Target, the bacterial UPF0237 protein ASJ35_04115: MEAVITVVGNDKVGILAQVCTACAEANVNVEEVTQRILRGTFAMIMLVDVSSCSMDFTAFAEKMKQKGDELGVDVRCTRQEIYDAMHRI

Starting minibinder: DLELTVEIIEFFYEALIMFARRARRRAGKNGGKLSEEFYRRMREALDEAVRLAREAAEKGEDDKTYREIIQRFLTSALKILLEELKKN

Predicted structure:
């Protein structure tokens, strides 16, 4: 099962490493990653496999958002089935 | 900043297309080919986001508005991507 993680915010040391470490800790495999720094703004998108994730996706997405809050960047996780449920719930 | 906002949107646009193509190829389906509808919908999302960013610049909107435009684009584009990948 695929999910997408996006990261946008002011650049600082360690964003890439901390986001990827959080994925590894949840047993989420990073399949694709592309990242750029655009005039001091960190922008990253990852395609990840959440099929073996150690927690349910809602908990994982919240954990990733909290990591983003600690880093001062906007981290969002989107999975197709949860995307539709989030619009109704 | 209009120019920065457009650059960020274009970065995500190009990255999402690349990810879709690679994901399709890994699935071994359709020779890695994405539907014409996917490309059309992605371009429409890009054009709408750029239009909104230009309108925000004309109105002198703040950085929060530009960030909301980026996130609106990502929401739309991610839906398009995931729906395309689901067709397998």
């Amino acid at each position: 099962m695929e999910a997408v993680i996006t990261v946008v915010g002011n650049d600082k040391v360690g964003i890439l490493a901390q986001v990827c470490t959080a994925c590894a800790e949840a047993n989420v495999n990073v399949e694709e990653v592309t990242q750029r720094i655009l005039r001091g703004t960190f922008a990253m998108i990852m395609l990840v496999d959440v099929s073996s994730c150690s927690m349910d996706f809602t908990a994982f997405a919240e954990k990733m958002k909290q990591k983003g809050d600690e880093l001062g960047v906007d981290v969002r996780c989107t999975r197709q089935e949860i995307y539709d449920a989030m619009h109704r719930i | 900043d209009l120019e920065l906002t457009v650059e960020i949107i274009e970065f995500f646009y190009e990255a999402l297309i690349m990810f879709a193509r690679r994901a399709r190829r890994r699935a071994g389906k359709n020779g890695g080919k994405l539907s014409e509808e996917f490309y059309r919908r992605m371009r429409e999302a890009l054009d709408e986001a750029v239009r909104l960013a230009r309108e925000a610049a004309e109105k002198g909107e703040d950085d929060k508005t530009y960030r909301e435009i980026i996130q609106r684009f990502l929401t739309s584009a991610l839906k398009i991507l995931l729906e395309e990948l689901k067709k397998n």

All structures and binding changes described here were predicted by computation, and none was observed in an experiment.

## Mutant 1

Replacing E with W at position 3, R with Y at position 22 and L with V at position 81 was predicted to impair binding relative to the starting design, the initial running best. In the binder's first helix, E3 and R22 had formed salt bridges with target R39 and E32, respectively. W3 only grazed R39, while Y22 lay against target E32 and L47 without a charge to offer. V81, in the third helix, lost a faint contact with target V4. Binder R26 also lost its bridge to E32, so weaker charge pairing was a plausible cause.

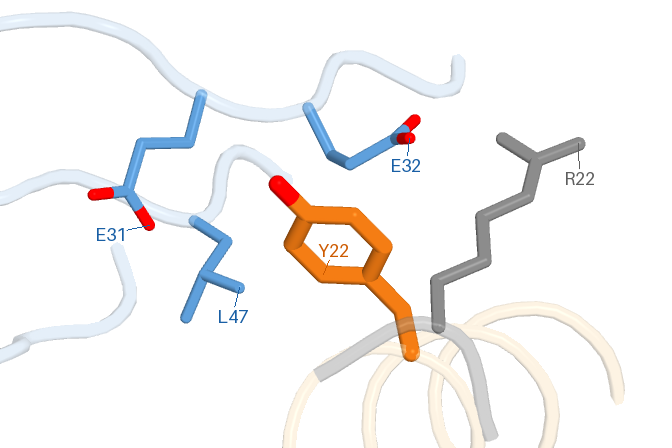
R to Y at position 22 beside target E31, E32 and L47, with the old side chain gray, the new one orange and target residues blue. Only one of the repeated predictions is pictured each time, with dashes for its possible hydrogen bonds; the text goes by what most predictions agree on, which may be fewer bonds.

## Mutant 2

This mutant carried D to L at position 1 and L to M at position 82, and was predicted to impair binding. The binder's N-terminal D1 had paired with R39 in a target loop, whereas the uncharged L1 found no stable partner. In the third helix, L82 had rested on target T78, R79 and Q80, of which M82 kept only Q80. Either loss could have mattered.

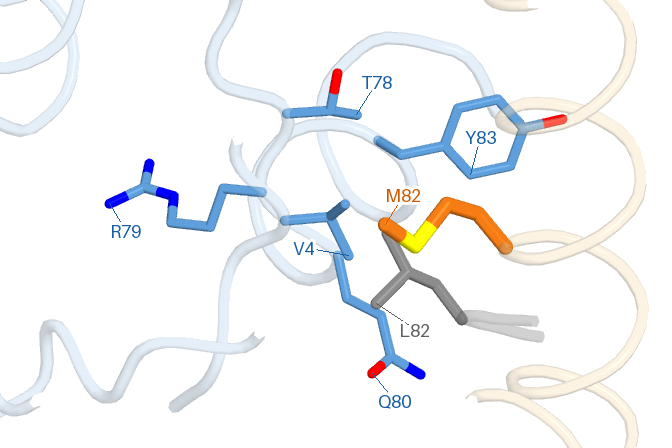
L to M at position 82, with target T78, R79 and Q80.

## Mutant 3

F to I at position 19 and Q to L at position 71 were together predicted to impair binding. Binder F19 had spanned target strand residues E32 to T34 and I45 to L47, but the smaller I19 reached only I45 and L47. Binder Q71 had hydrogen-bonded to target R76, which a leucine side chain cannot do, and L71 lay against target D74 instead. The two effects could not be separated.

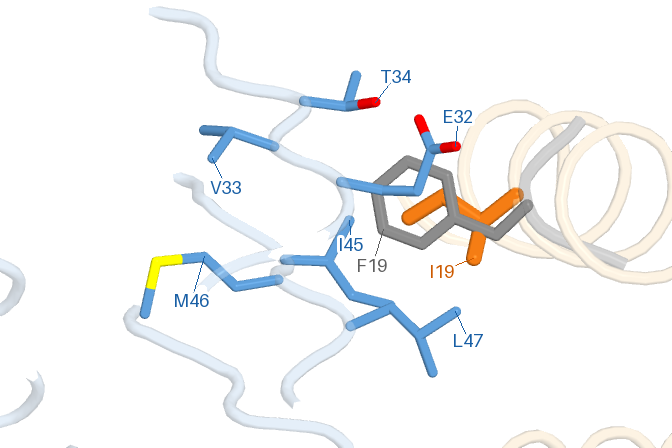
F to I at position 19, with target E32 to T34 and I45 to L47.

## Mutant 4

With I to E at position 8 and F to S at position 19, binding was predicted to be strongly impaired. Binder I8 had touched target L38 and T41, while E8 kept only L38, setting a charge beside a nonpolar side chain. S19 hydrogen-bonded to target E32 but gave up all of the phenylalanine's packing, and binder E7 lost its bridge to target R39. One new hydrogen bond apparently could not repay these losses.

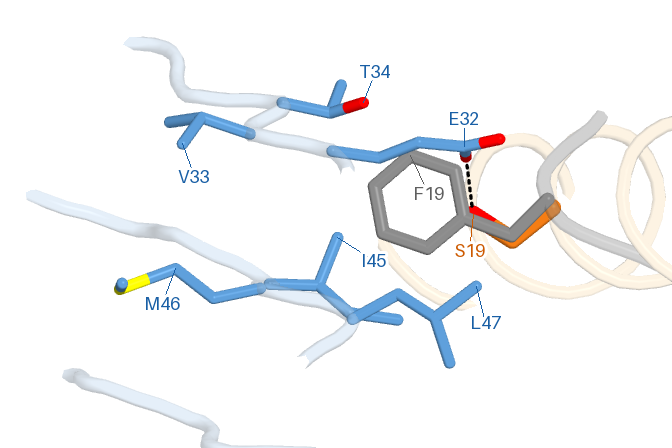
F to S at position 19, with target E32, I45 and L47.

## Mutant 5

The replacements L to R at position 4 and F to Y at position 11 were predicted to impair binding severely. Binder R4 retained the leucine's contacts with target L38 and R39 and added hydrogen bonds to T41 and the R39 backbone. However, it brought positive charge near R39, whose bridge to binder E3 disappeared. Binder F11 had covered target T34, Q35, R36 and A43, but Y11 held only T34 and R36, perhaps because its hydroxyl fitted poorly.

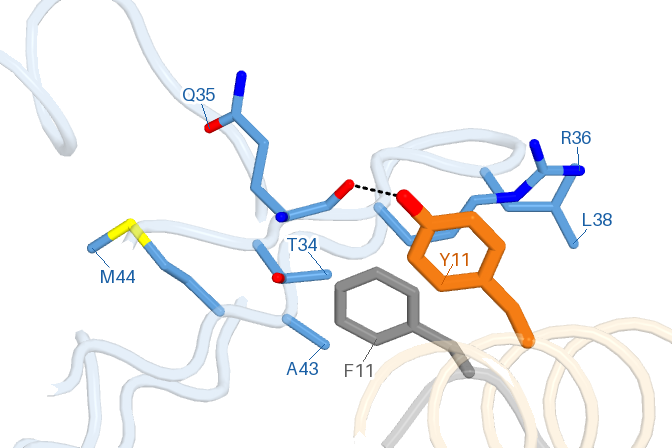
F to Y at position 11, with target T34, Q35, R36 and A43.

## Mutant 6

Combining L to D at position 4, A to F at position 23 and K to L at position 86 was predicted to impair binding greatly. Binder D4 gained a salt bridge to target R39 but let go of L38. F23 exchanged the alanine's marginal contact with target L47 for packing against E2, and L86 moved from target Q80 to Y83. Binder F19 also lost target V33 and T34. The new contacts seemingly did not offset the lost packing.

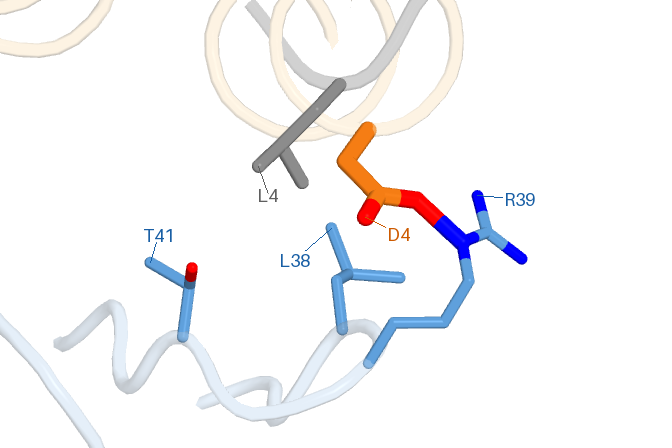
L to D at position 4, with target L38, R39 and T41.

## Mutant 7

L to M at position 4, paired with R to S at position 22, was predicted to impair binding. Although still nonpolar, binder M4 touched target R39 without reaching L38. S22 replaced the arginine's packing and salt bridge to target E32 with a hydrogen bond, probably a weaker attachment.

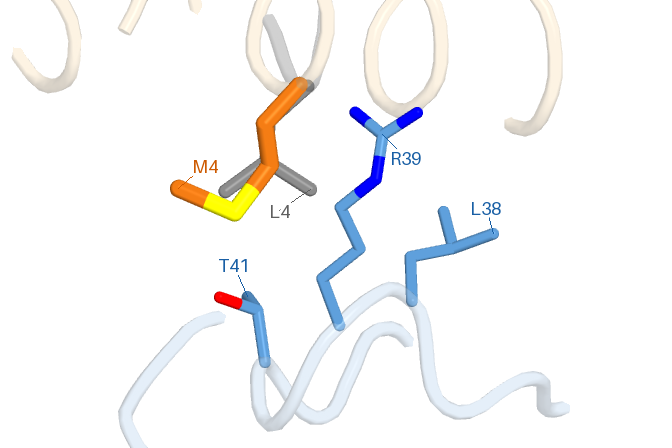
L to M at position 4, with target L38, R39 and T41.

## Mutant 8

For L to Q at position 4 with T to Y at position 75, the prediction was impaired binding. Binder Q4 hydrogen-bonded to target T41 and the backbone of L38 and R39, but no longer packed against L38. Y75 reached target Y83 and M86, where the threonine had made no lasting contact, while binder L82 lost target R79. The added contacts did not explain the outcome, though this target patch may prefer leucine's shape to polar partners.

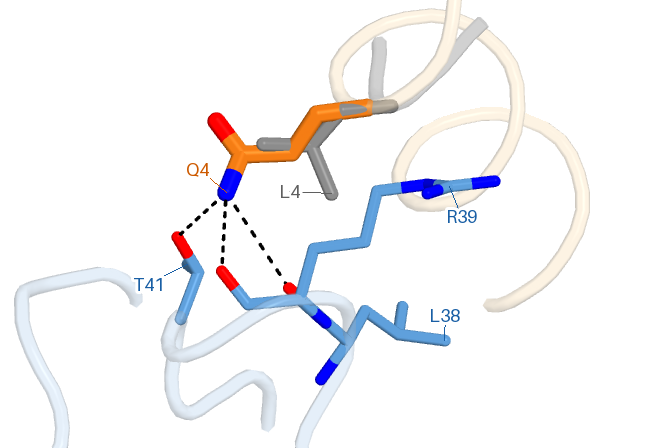
L to Q at position 4, with target L38, R39 and T41.

## Mutant 9

E to L at position 3, F to M at position 12 and Q to R at position 71 were predicted to impair binding sharply. Binder L3 still touched target R39 but could not form a salt bridge. Binder F12 had sat on a largely nonpolar patch of target V8, A43, M44 and I45, of which M12 retained only I45. R71 bridged to target D74 but faced the like charge of R76, formerly its hydrogen-bond partner. Lost packing and repulsion may both have contributed.

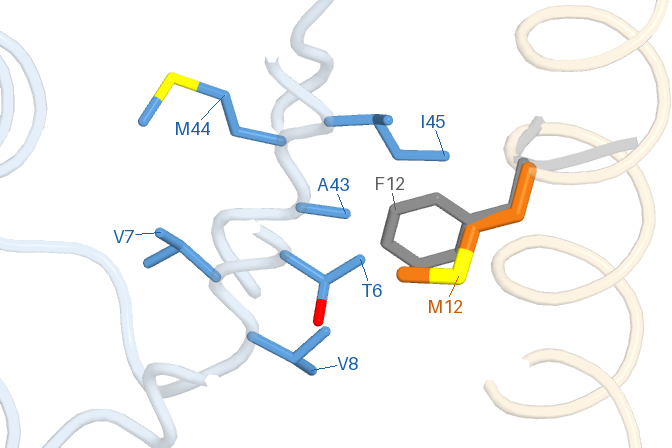
F to M at position 12, with target V8, A43, M44 and I45.

## Mutant 10

Changing F to K at position 12, F to L at position 19 and R to K at position 22 was predicted to impair binding heavily. The binder could not be placed reliably on the target, so its new contacts were unknown. A charged lysine on the nonpolar patch previously covered by binder F12 was a likely, though unisolated, cause.

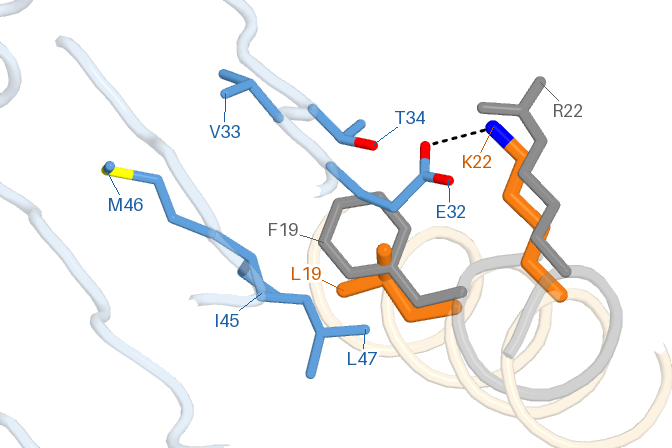
F to L at position 19 and R to K at position 22, with target E32, I45 and L47.

## Mutant 11

R to W at position 26 and L to I at position 82 were predicted to impair binding. Binder R26 had bridged to the acidic target pair E31 and E32, which the neutral W26 merely brushed. I82 kept target Q80 but lost T78 and R79, suggesting that side-chain shape mattered there as well as hydrophobicity.

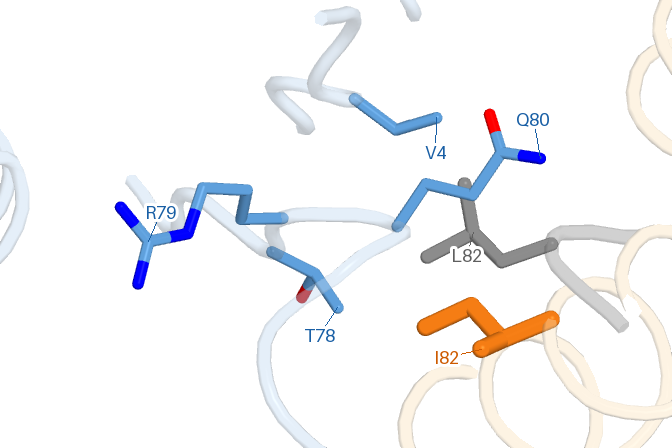
L to I at position 82, with target T78, R79 and Q80.

## Mutant 12

R to K at position 25, R to F at position 67 and R to S at position 72 were predicted to improve binding. Binder positions 25 and 72 had no persistent target contact before or after. In the third helix, R67 had only skimmed target G9, N10 and T41, whereas F67 packed against V8 and D74. An aromatic ring reaching the nonpolar V8 was a plausible source of the gain, although it was never tested alone. This mutant became the running best, and all three replacements were carried forward.

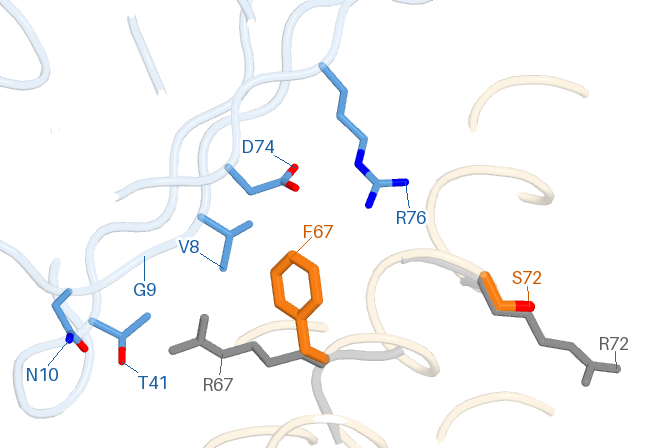
R to F at position 67 and R to S at position 72, with target V8, D74 and R76.

## Mutant 13

The combination of L to W at position 4, F to H at position 11 and L to Y at position 82 was predicted to impair binding markedly. The resulting complex was too uncertain for contacts to be read. Two interface leucines had become bulky aromatics and a phenylalanine had become more polar, any of which could have disturbed the fit.

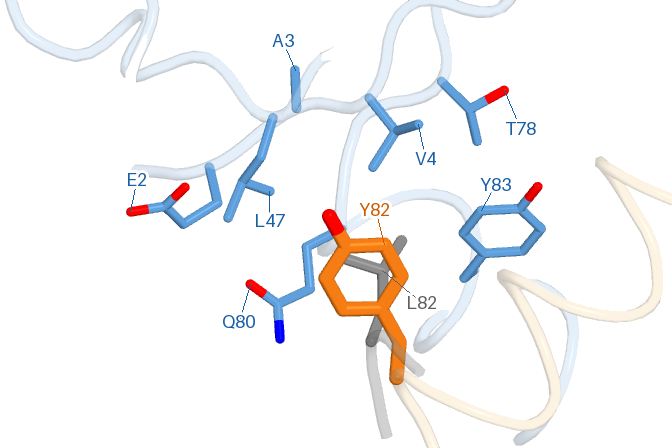
L to Y at position 82, with target V4, T78 and Q80.

## Mutant 14

With L to M at position 16 and F to M at position 19, binding was predicted to improve. Binder M16 touched target I45, as the leucine had. M19 kept target I45, M46 and L47 but released E32, V33 and T34. Meanwhile, binder F11 gained target L38 and binder F12 gained T6. The flexible methionines may have let these rings settle better, despite the smaller footprint at position 19. Both replacements were kept in the new running best.

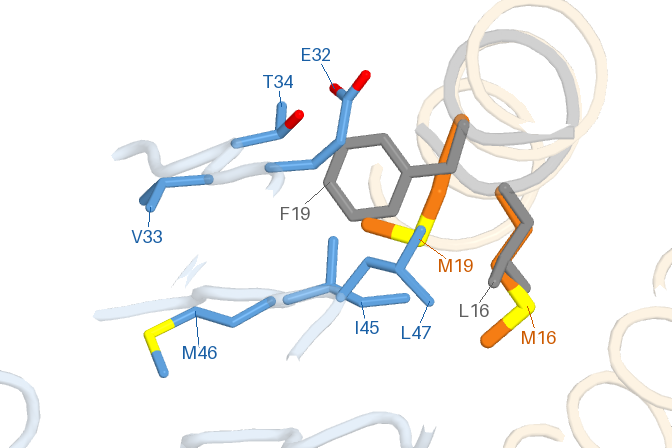
L to M at position 16 and F to M at position 19, with target I45, M46 and L47.

## Mutant 15

F to W at position 12 and L to H at position 82 were predicted to impair binding strongly. Binder W12 kept the phenylalanine's partners and added target V7. H82 likewise kept target V4, T78, R79 and Q80 and added hydrogen bonds to T78. These richer contacts did not account for the result. Crowding by the larger ring, or the cost of burying a polar histidine, remained possible.

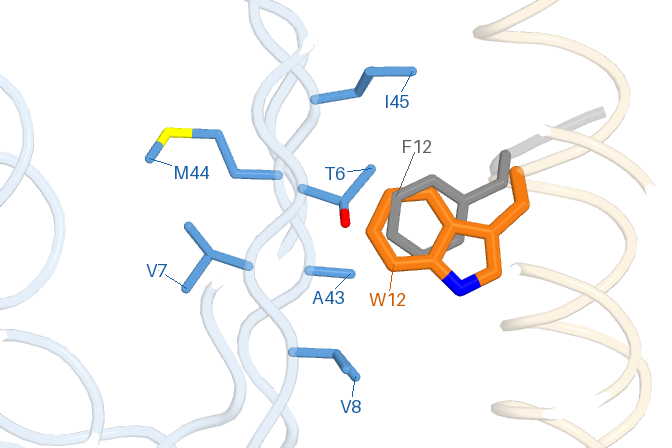
F to W at position 12, with target T6, V7, V8 and A43 to I45.

## Mutant 16

E to P at position 3, M to I at position 19 and L to S at position 78 were predicted to leave binding about unchanged. Binder position 3 was marginal to target R39 both before and after. I19 kept target I45 and L47 while exchanging M46 for E32, and S78 still touched target V4 and T78. The similar outcome suggested some tolerance at these positions, though opposing effects could have cancelled. The running best was retained.

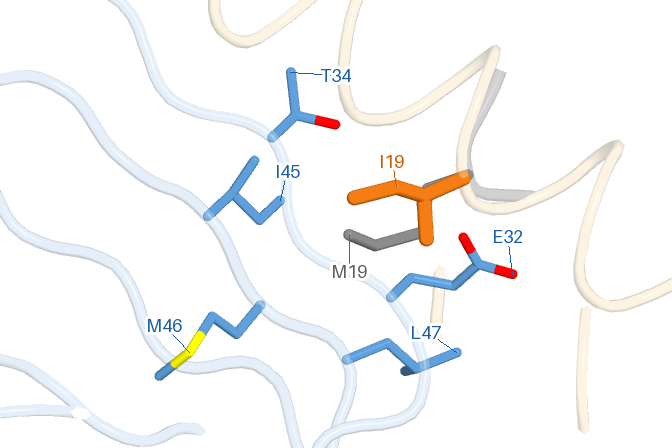
M to I at position 19, with target E32, I45, M46 and L47.

## The final design

The best design overall was mutant 14, predicted to bind far better than the start, with a confidently modelled interface. It carried L to M at position 16, F to M at position 19, R to K at position 25, R to F at position 67 and R to S at position 72.

Final sequence: DLELTVEIIEFFYEAMIMMARRARKRAGKNGGKLSEEFYRRMREALDEAVRLAREAAEKGEDDKTYFEIIQSFLTSALKILLEELKKN

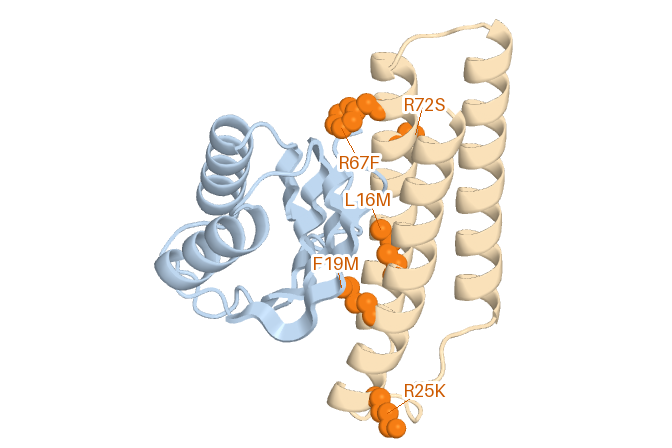
The final complex, with the target pale blue, the binder pale orange and side chains that differ from the start as orange spheres.

## What the target wants

The predictions favored nonpolar side chains from two helices laid across the target's strands. In the binder's first helix, L4 and I8 covered target L38, F11 lay over T34 to R36, and F12 covered T6, V8 and A43 to I45. Methionines at positions 16 and 19 met target I45, with isoleucine apparently tolerable at 19. In the third helix, the favored design placed F67 against target D74, L74 on T6, and L82 on V4 and T78 to Q80.

Around this core, the predictions favored complementary polar groups: acidic binder residues at positions 1 and 7 for target R39, arginines at 22 and 26 for target E32, and glutamine at 71 for target R76.

They disfavored giving up those pairings, putting polar or charged groups into the nonpolar core, and replacing binder L4, F11, F12 or L82, even with similar residues. Extra contacts or hydrogen bonds alone did not signal better predicted binding. Because every mutant combined replacements, these preferences for individual positions remained inferences.